The target is a thioesterase domain-containing protein from Helicobacter.

Target sequence: MYQTRIYYEDTDCGGIVYHSNYLKYCERARSEWFFSQGILPQQNNIGFVVKNMTLDFLSPAKLGDLLTIHTEILEQKNVSITLKQTILRDSLQKNSLEKSDSKPIFTAIITLVCLESTTQRITKIPQWAKEIFQISH

Starting binder, a 71-residue minibinder: MTEKEYIAAFKLFEKFQEKMAEAYQELAKEAAKQGKRPERAIIEFSFHFDEDNGKVTIEVNVTFTFPKEKN

Predicted complex (target, then binder):
């Protein structure tokens, strides 16, 4: 679980979060799986790159909102992993039309592939990453 | 790992981050053109390793769905 506050730098002229920032928060959340164990998500010339994403923008976030990013594994293959990342919002000023903050404001289905930089080829997910996925799952 | 190997590995992953930044810009451009938020986007990366020069080529494709207007 990763949390971040929304500041002015996150928002556009209309006072809502830039769409691309949700992707940045999701990336930070994935990385924290590794950082929380004291390791980098890139080791021994092996790292993960995004292959595809399906993004649903359900509600805008705004200045002062506290976002919580949840990450779950949907599928793990030999060379790829598919995640569902869900963002929940806790607003400082609740809109009268909003229900409880249990509804997601953004969801992403993200497939990552494991890449070896020396050969520049897709490679098997290494054991150090499998262990992280097992702990975090 | 030598310093050169570390730098070379970092540069490869940086190319993927640059393509991600292009996807971010496409999200912003299309939202501004439509004057409304997209409700869904699909981002796909295609990468190819050119064996002749050892370079990776990365292409990004972004598809949007916008809410329909009332009326």
């Amino acid at each position: 679980m990763y949390q971040t506050r929304i500041y002015y730098e996150d928002t556009d002229c209309g006072g809502i979060v830039y769409h691309s920032n949700y992707l940045k928060y999701c990336e930070r959340a994935r990385s924290e799986w590794f950082f929380s164990q004291g390791i980098l998500p890139q080791q021994n010339n092996i790292g993960f790159v995004v292959k595809n994403m399906t993004l649903d923008f359900l509600s805008p976030a705004k200045l002062g909102d506290l976002l919580t990013i949840h990450t779950e594994i949907l599928e793990q293959k030999n060379v790829s992993i598919t995640l569902k990342q869900t963002i929940l919002r806790d607003s400082l000023q609740k809109n009268s039309l909003e229900k409880s903050d249990s509804k997601p404001i953004f969801t992403a289905i993200i497939t990552l592939v494991c890449l070896e930089s020396t050969t520049q080829r897709i490679t098997k997910i290494p054991q150090w990453a499998k262990e992280i996925f097992q702990i975090s799952h | 790992m030598t310093e050169k190997e570390y730098i070379a590995a970092f540069k490869l992953f940086e190319k993927f981050q640059e393509k991600m930044a292009e996807a971010y810009q496409e999200l912003a451009k299309e939202a501004a053109k439509q004057g409304k938020r997209p409700e869904r986007a699909i981002i796909e990366f295609s990468f190819h390793f050119d064996e002749d020069n050892g370079k990776v080529t990365i292409e990004v494709n972004v598809t949007f769905t916008f809410p329909k207007e009332k009326n």

Everything below about structure or binding, poses and outcomes alike, comes out of a computer model and has not been measured.

## Round 1: V56S

The mutation replaces a valine on the binder's second strand with serine. In the parent, V56 only grazes Q120 of the target. The variant is predicted to bind better than the parent, so V56S is carried forward. S56 now makes a hydrogen bond to the target's Q120, and the binder's F47 also reaches Q120, though it lets go of the target's V113. The binder's R37 loses its hydrogen bond to the target's H19. A likely reason for the gain is polarity: a small hydroxyl suits a polar glutamine better than a greasy valine does.

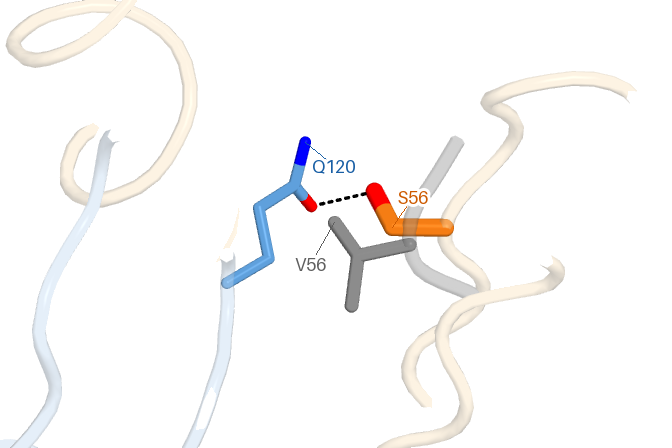
V56S beside Q120 of the target, with the old side chain in gray, the new one in orange and the target in blue. The close-ups each come from a single predicted structure, whose polar contacts are dashed; the description keeps to bonds found in a majority of the models.

## Round 2: Y24D

Y24 sits on the binder's first helix, where its large ring rests against S20, L23 and K24 of the target. This mutation swaps it for a short, negatively charged aspartate. Computed binding goes down, and the parent stays as it was. D24 hydrogen-bonds to the target's S20 but no longer reaches L23 or K24. Size probably matters here: aspartate is too short to cover the patch that tyrosine covered. Its charge might have suited K24, but the model shows no contact between them.

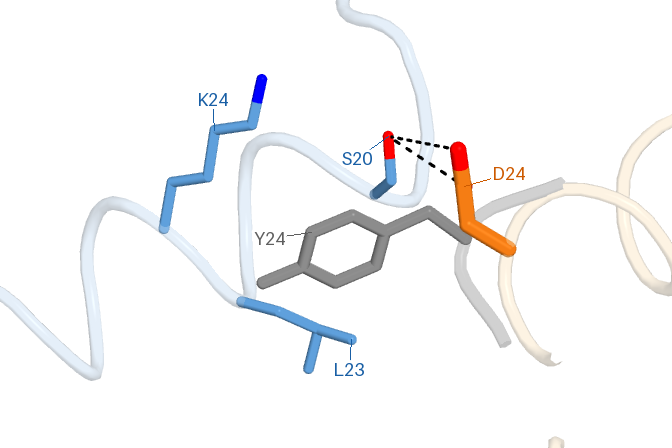
Y24D with S20, L23 and K24 of the target.

## Round 3: I43D

I43 lies on the binder's first strand. Its backbone pairs with the backbone of the target's M53, and its side chain presses on the same residue. The mutation puts a charged aspartate there. It scores far below the parent and is dropped. The model no longer finds a binding pose it trusts, so there are no new contacts to read. The likely reason is that a charged group is a poor partner for the greasy side chain of M53.

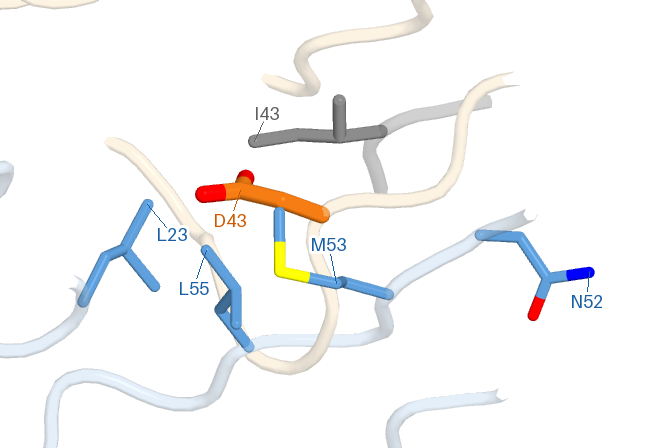
I43D, laid onto the parent's pose, with L23, N52, M53 and L55 of the target.

## Round 4: E51M

E51, in a binder loop, forms a salt bridge with R121 of the target. Methionine is about as long but carries no charge. The mutation is expected to reduce affinity, and the parent is kept. M51 touches the target's T119 instead. Nearby, the binder's F16 trades L115 for V50, F47 trades Q120 for V49, and F49 picks up L115. Losing the charge pair with R121 is the simplest explanation, though these shifts may contribute.

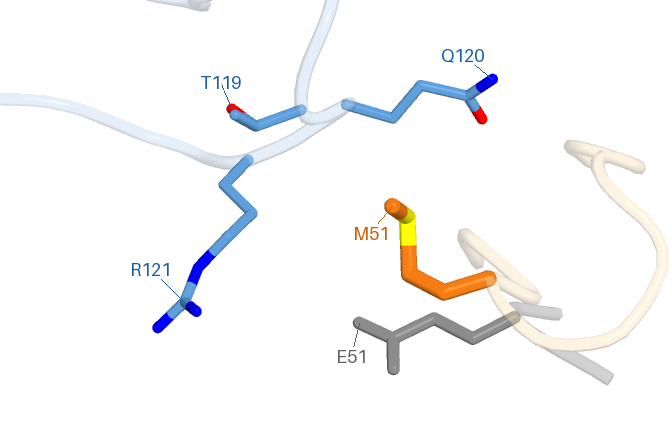
E51M with T119, Q120 and R121 of the target.

## Round 5: Y24F + A41R + F47Y

Three binder positions change together. Y24 on the helix touches S20, L23 and K24 of the target. A41 on the first strand pairs backbone to backbone with the target's L55. F47, further along that strand, covers Q120. The combination is predicted to bind much worse, and the parent stays. No reliable pose comes back, so the contacts cannot assign blame. A41R is a plausible suspect, since it places a long, charged side chain next to the greasy L55, but this round does not isolate it.

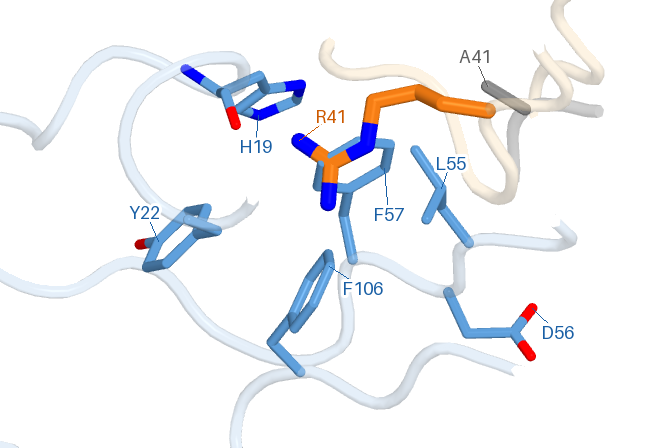
A41R, laid onto the parent's pose, with H19, Y22, L55, D56, F57 and F106 of the target.

## Round 6: R37Y + E39I + F49Y

R37, in a binder loop, forms a salt bridge with the target's D12 and also touches I16 and H19. E39, on the first strand, pairs through its backbone with F57, and F49 on the same strand covers Q120. Computed binding stays level with the parent, which is retained. Y37 replaces the salt bridge with a hydrogen bond to D12 and still touches I16 and H19. I39 keeps its backbone pairing, and Y49 still covers Q120. The level result probably reflects how fully the contacts survive.

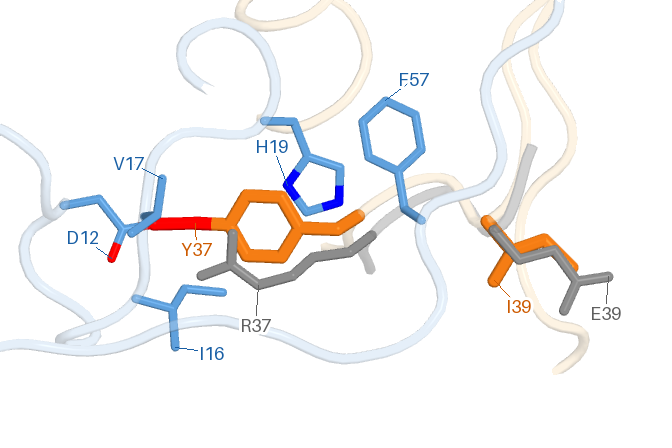
R37Y and E39I with D12, I16, V17, H19 and F57 of the target.

## Round 7: F16L + Y24E + E51W

On the binder's helix, F16 fills space against V49 and L115 of the target, while Y24 covers S20, L23 and K24. In the loop, E51 holds its salt bridge with R121. All three change at once. The variant scores far below the parent and goes no further. The model cannot place it with confidence. Removing the negative charge that faced R121 may be part of the problem, but the three effects cannot be separated.

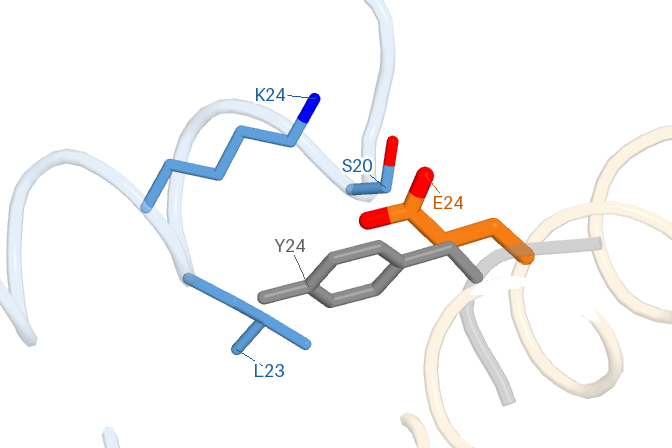
Y24E, laid onto the parent's pose, with S20, L23 and K24 of the target.

## Round 8: F16Y + M20I + R37L

Two of these mutations are on the binder's helix: F16, against V49 and L115 of the target, and M20, against V50 and M53. The third is R37 in the loop, with its salt bridge to D12 and contacts with I16 and H19. Together they are predicted to weaken binding, so the parent stands. Y16 keeps V49 and hydrogen-bonds to the backbone of V50 but leaves L115. I20 has no lasting contact with the target, and L37 touches only H19. One likely factor is that leucine has no charge to offer D12, though no single mutation can be held responsible.

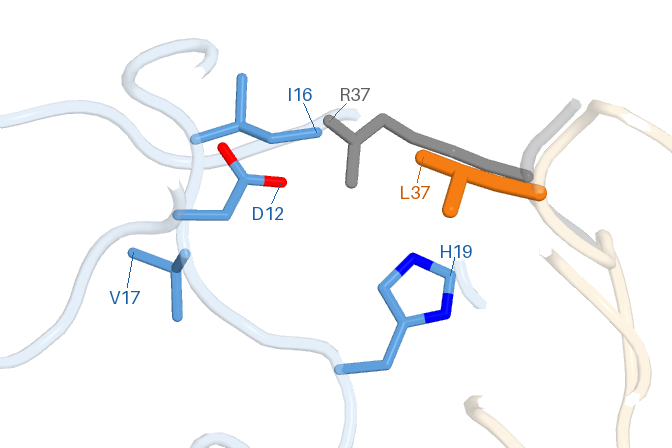
R37L with D12, I16, V17 and H19 of the target.

## Round 9: F10L + Y24R + L27M

All three positions lie on the binder's helix. F10 has no lasting contact with the target, Y24 covers S20, L23 and K24, and L27 touches S20. The triple mutation is expected to enhance affinity, and it becomes the new parent. L10 just brushes the target's Q42. R24 keeps all three of Y24's contacts, even though its positive charge sits close to that of K24. M27 gains the most, touching H19, S20, L23, L55 and F57, with its backbone hydrogen-bonded to H19. Methionine's long, greasy side chain may account for much of this, but the credit belongs to the set.

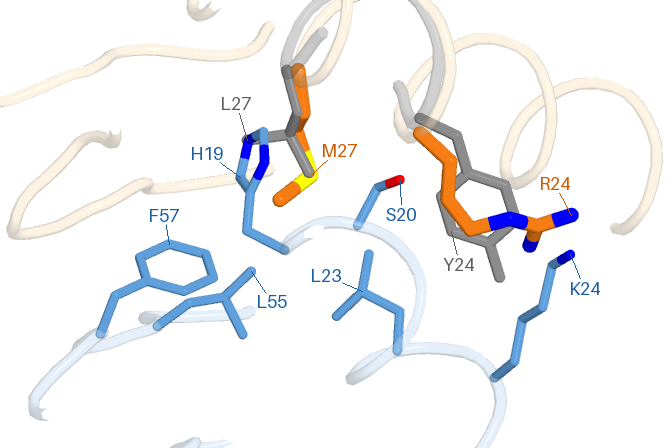
L27M and Y24R with H19, S20, L23, K24, L55 and F57 of the target.

## Round 10: R24N + A31G + A41M

R24 on the helix touches S20, L23 and K24 of the target. A31, on the same helix, grazes H19, and A41 on the first strand pairs with L55 and touches it. The combination scores below the parent, which is kept. N24 reaches only S20, G31 touches nothing, and M41 keeps A41's contacts. M27 loses its backbone hydrogen bond to H19 and its contact with L23. Asparagine's shorter side chain probably explains the lost cover at position 24, but not necessarily the whole result.

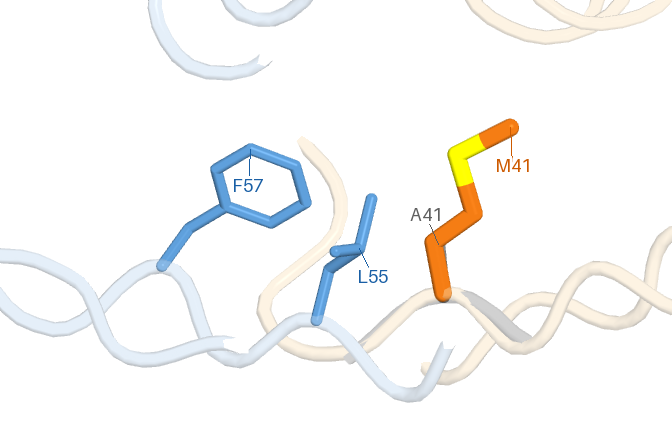
A41M with L55 and F57 of the target.

## Round 11: L12Y + M27Y + A28L

These three helix positions sit against the target: L12 on L115, S117 and Q120, M27 on H19, S20, L23, L55 and F57, and A28 just grazing H19. Each mutation brings in a larger side chain. Computed binding drops sharply, and the parent is unchanged. There is no dependable pose to inspect. Crowding is a reasonable guess, since all three side chains grow, but which one matters is unknown.

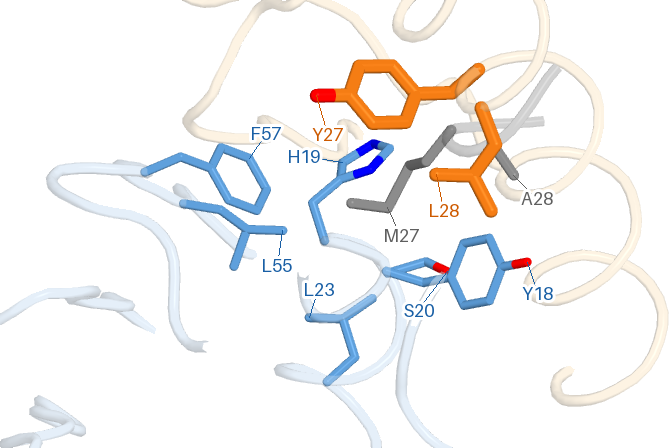
M27Y and A28L, laid onto the parent's pose, with Y18, H19, S20, L23, L55 and F57 of the target.

## Round 12: A41V

A41 returns, this time alone. In the parent it pairs backbone to backbone with the target's L55 and touches its side chain. Valine is slightly larger and just as greasy. The mutation is predicted to strengthen binding and is carried forward. V41 keeps the pairing and the contact with L55, and it adds F57. The likely reason is the extra greasy surface against two greasy neighbors.

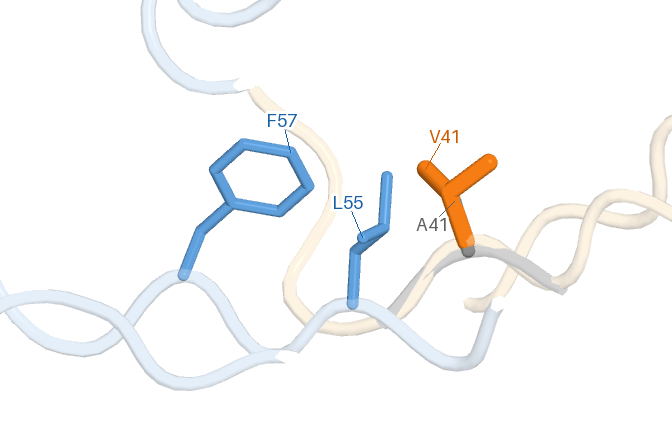
A41V with L55 and F57 of the target.

## Round 13: A28G + R40Y + F49T

A28 on the helix grazes the target's H19. R40, on the first strand, touches T54 and forms a salt bridge with D56. F49, near the end of that strand, covers Q120. With all three changed, the variant is predicted to bind far worse, and the parent remains. The model gives no trustworthy pose. Tyrosine cannot replace arginine's charge opposite D56, which may contribute, but the other two mutations could matter as well.

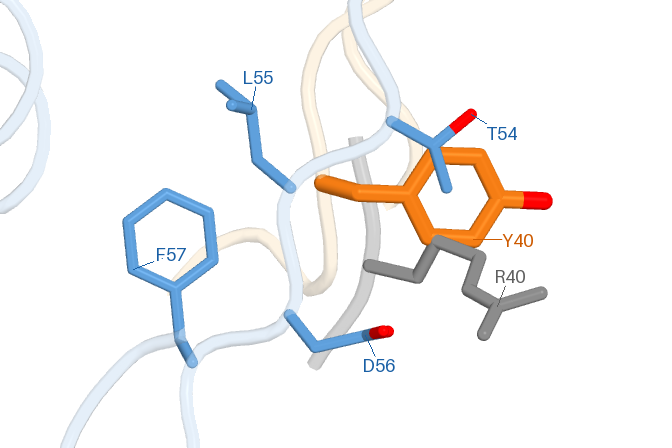
R40Y, laid onto the parent's pose, with T54, L55, D56 and F57 of the target.

## Round 14: V41H

The new valine on the first strand, in contact with L55 and F57 of the target, is replaced by histidine. The result falls far below the parent, so V41 stays. No confident placement emerges. Because this mutation is alone, the drop can be tied to it: a bulkier, more polar ring probably fits poorly beside L55 and F57.

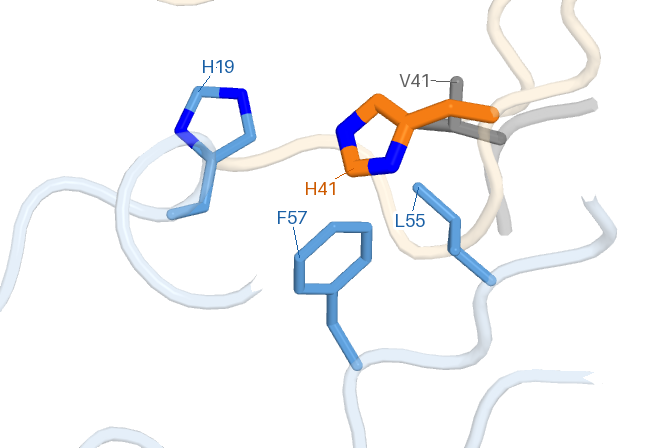
V41H, laid onto the parent's pose, with H19, L55 and F57 of the target.

## Round 15: F47Y

F47, on the first strand, touches L115 and Q120 of the target. Tyrosine adds a hydroxyl to the same ring. Predicted binding is essentially unchanged, and the parent is retained. Y47 still touches Q120 and its side chain hydrogen-bonds to that residue's backbone, but the contact with L115 is gone. The binder's A9 now touches S117. The polar gain may roughly offset the greasy loss.

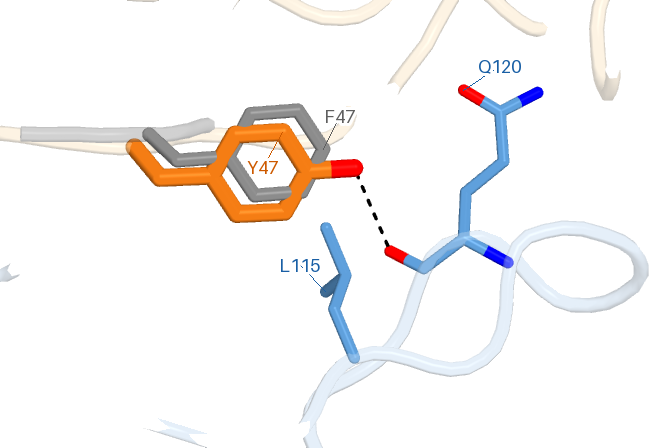
F47Y with L115 and Q120 of the target.

## Round 16: A28I

A28, on the helix, grazes the target's H19. Isoleucine offers much more greasy surface. The variant scores on a par with the parent, which stays in place. I28 touches Y18 and S20 rather than H19. The contacts do not explain why this added cover brings no predicted benefit.

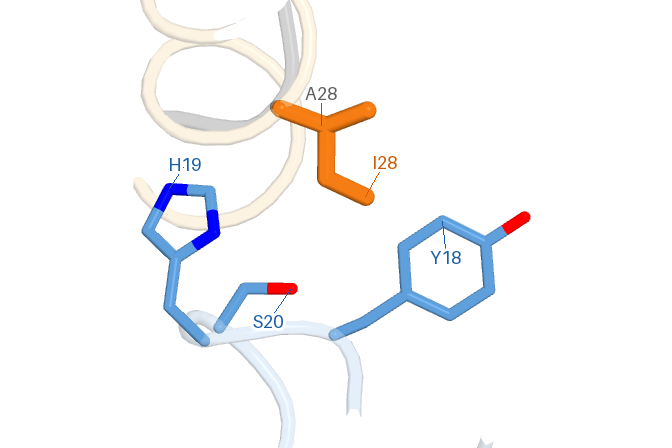
A28I with Y18, H19 and S20 of the target.

## Round 17: M27L + A32K + V41A

M27 on the helix touches H19, S20, L23 and F57 of the target, with a backbone hydrogen bond to H19. A32, also on the helix, touches nothing, and V41 on the strand covers L55 and F57. The combination is predicted to bind worse, and the parent holds. L27 keeps only S20 and L23, K32 makes no contact, and A41 loses F57. The shrinkage at 41 undoes the change in round 12 and probably contributes, though M27L may do so too.

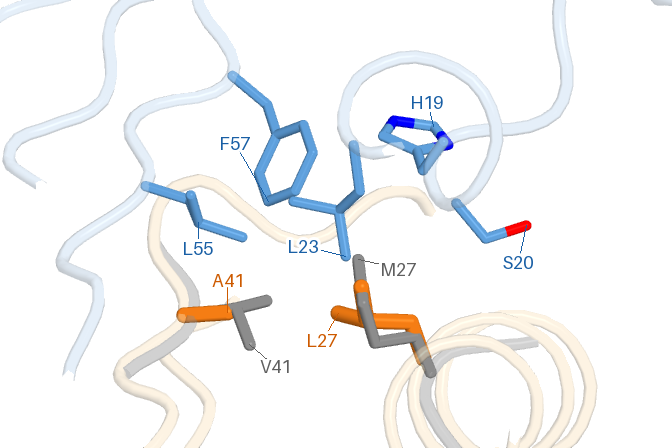
M27L and V41A with H19, S20, L23, L55 and F57 of the target.

## Round 18: L12V

L12, near the start of the helix, touches L115, S117 and Q120 of the target. Valine is greasy too, but shorter. Computed binding barely moves, and the parent is kept. V12 still touches L115 and S117 but not Q120, perhaps because it is smaller. That lost contact seems to matter little.

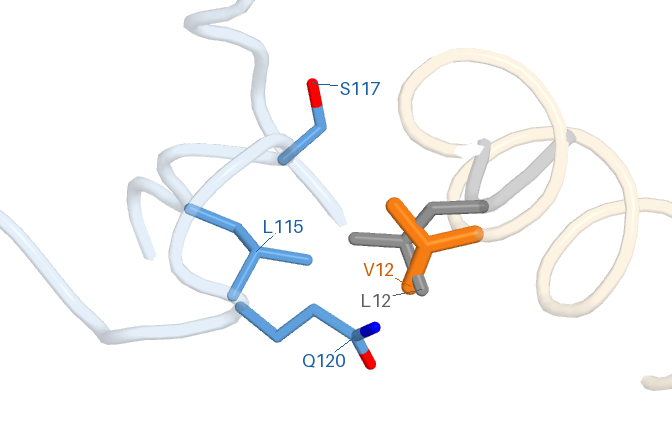
L12V with L115, S117 and Q120 of the target.

## Round 19: M1L

M1, in the loop at the start of the binder, touches N45 of the target. Leucine is similar in size and also greasy. The variant comes out level with the parent, so M1 stays. L1 makes the same contact with N45, which fits the flat result.

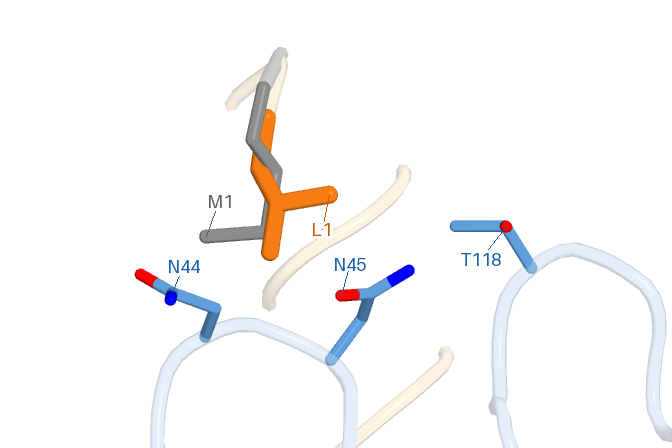
M1L with N44, N45 and T118 of the target.

## What this target wants from a binder

The overall best is the parent from round 12, which carries V56S, F10L, Y24R, L27M and A41V. It is predicted to bind far better than the starting design.

Final binder sequence: MTEKEYIAALKLFEKFQEKMAEARQEMAKEAAKQGKRPERVIIEFSFHFDEDNGKSTIEVNVTFTFPKEKN

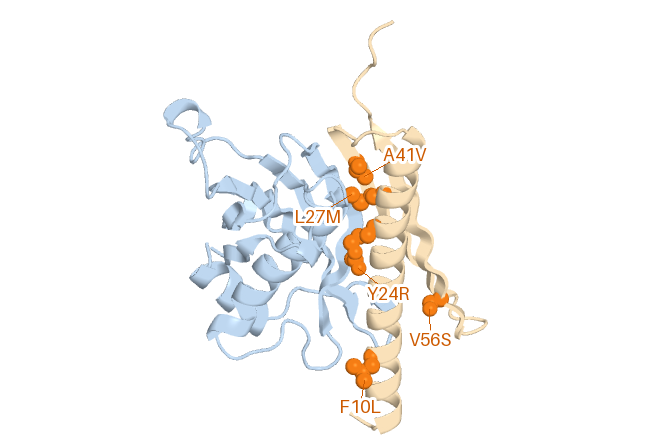
The whole final complex, with the target in pale blue, the binder in pale orange and the side chains that differ from the start as orange spheres.

The predictions favor a greasy core with polar and charged contacts around it. On the binder's first strand, backbone pairing at 39, 41, 43 and 45 lines up with the target's F57, L55, M53 and K51. Position 41 wants a modest greasy side chain: valine beats alanine on its own, and histidine fails badly. Position 43 also favors a greasy residue, and aspartate should be avoided there.

On the helix, L12, F13, F16 and M20 supply greasy cover, though L12 tolerates valine. Position 24 seems to need reach across S20, L23 and K24. Aspartate alone lowers predicted binding, while arginine appears only within a successful set. Methionine at 27 has the same caveat. Position 28 gains nothing from isoleucine.

Around the edge, charge matters. E51 is best kept opposite R121, since methionine alone costs predicted binding. R40 opposite D56 looks worth keeping, but it was only changed alongside other positions. Position 37 should be able to engage D12, as arginine or tyrosine can. Near Q120, serine at 56 is favored over valine, and position 47 accepts either phenylalanine or tyrosine.

The main things to avoid are charge or strong polarity against M53, L55 and F57, and the loss of a charged partner at the rim.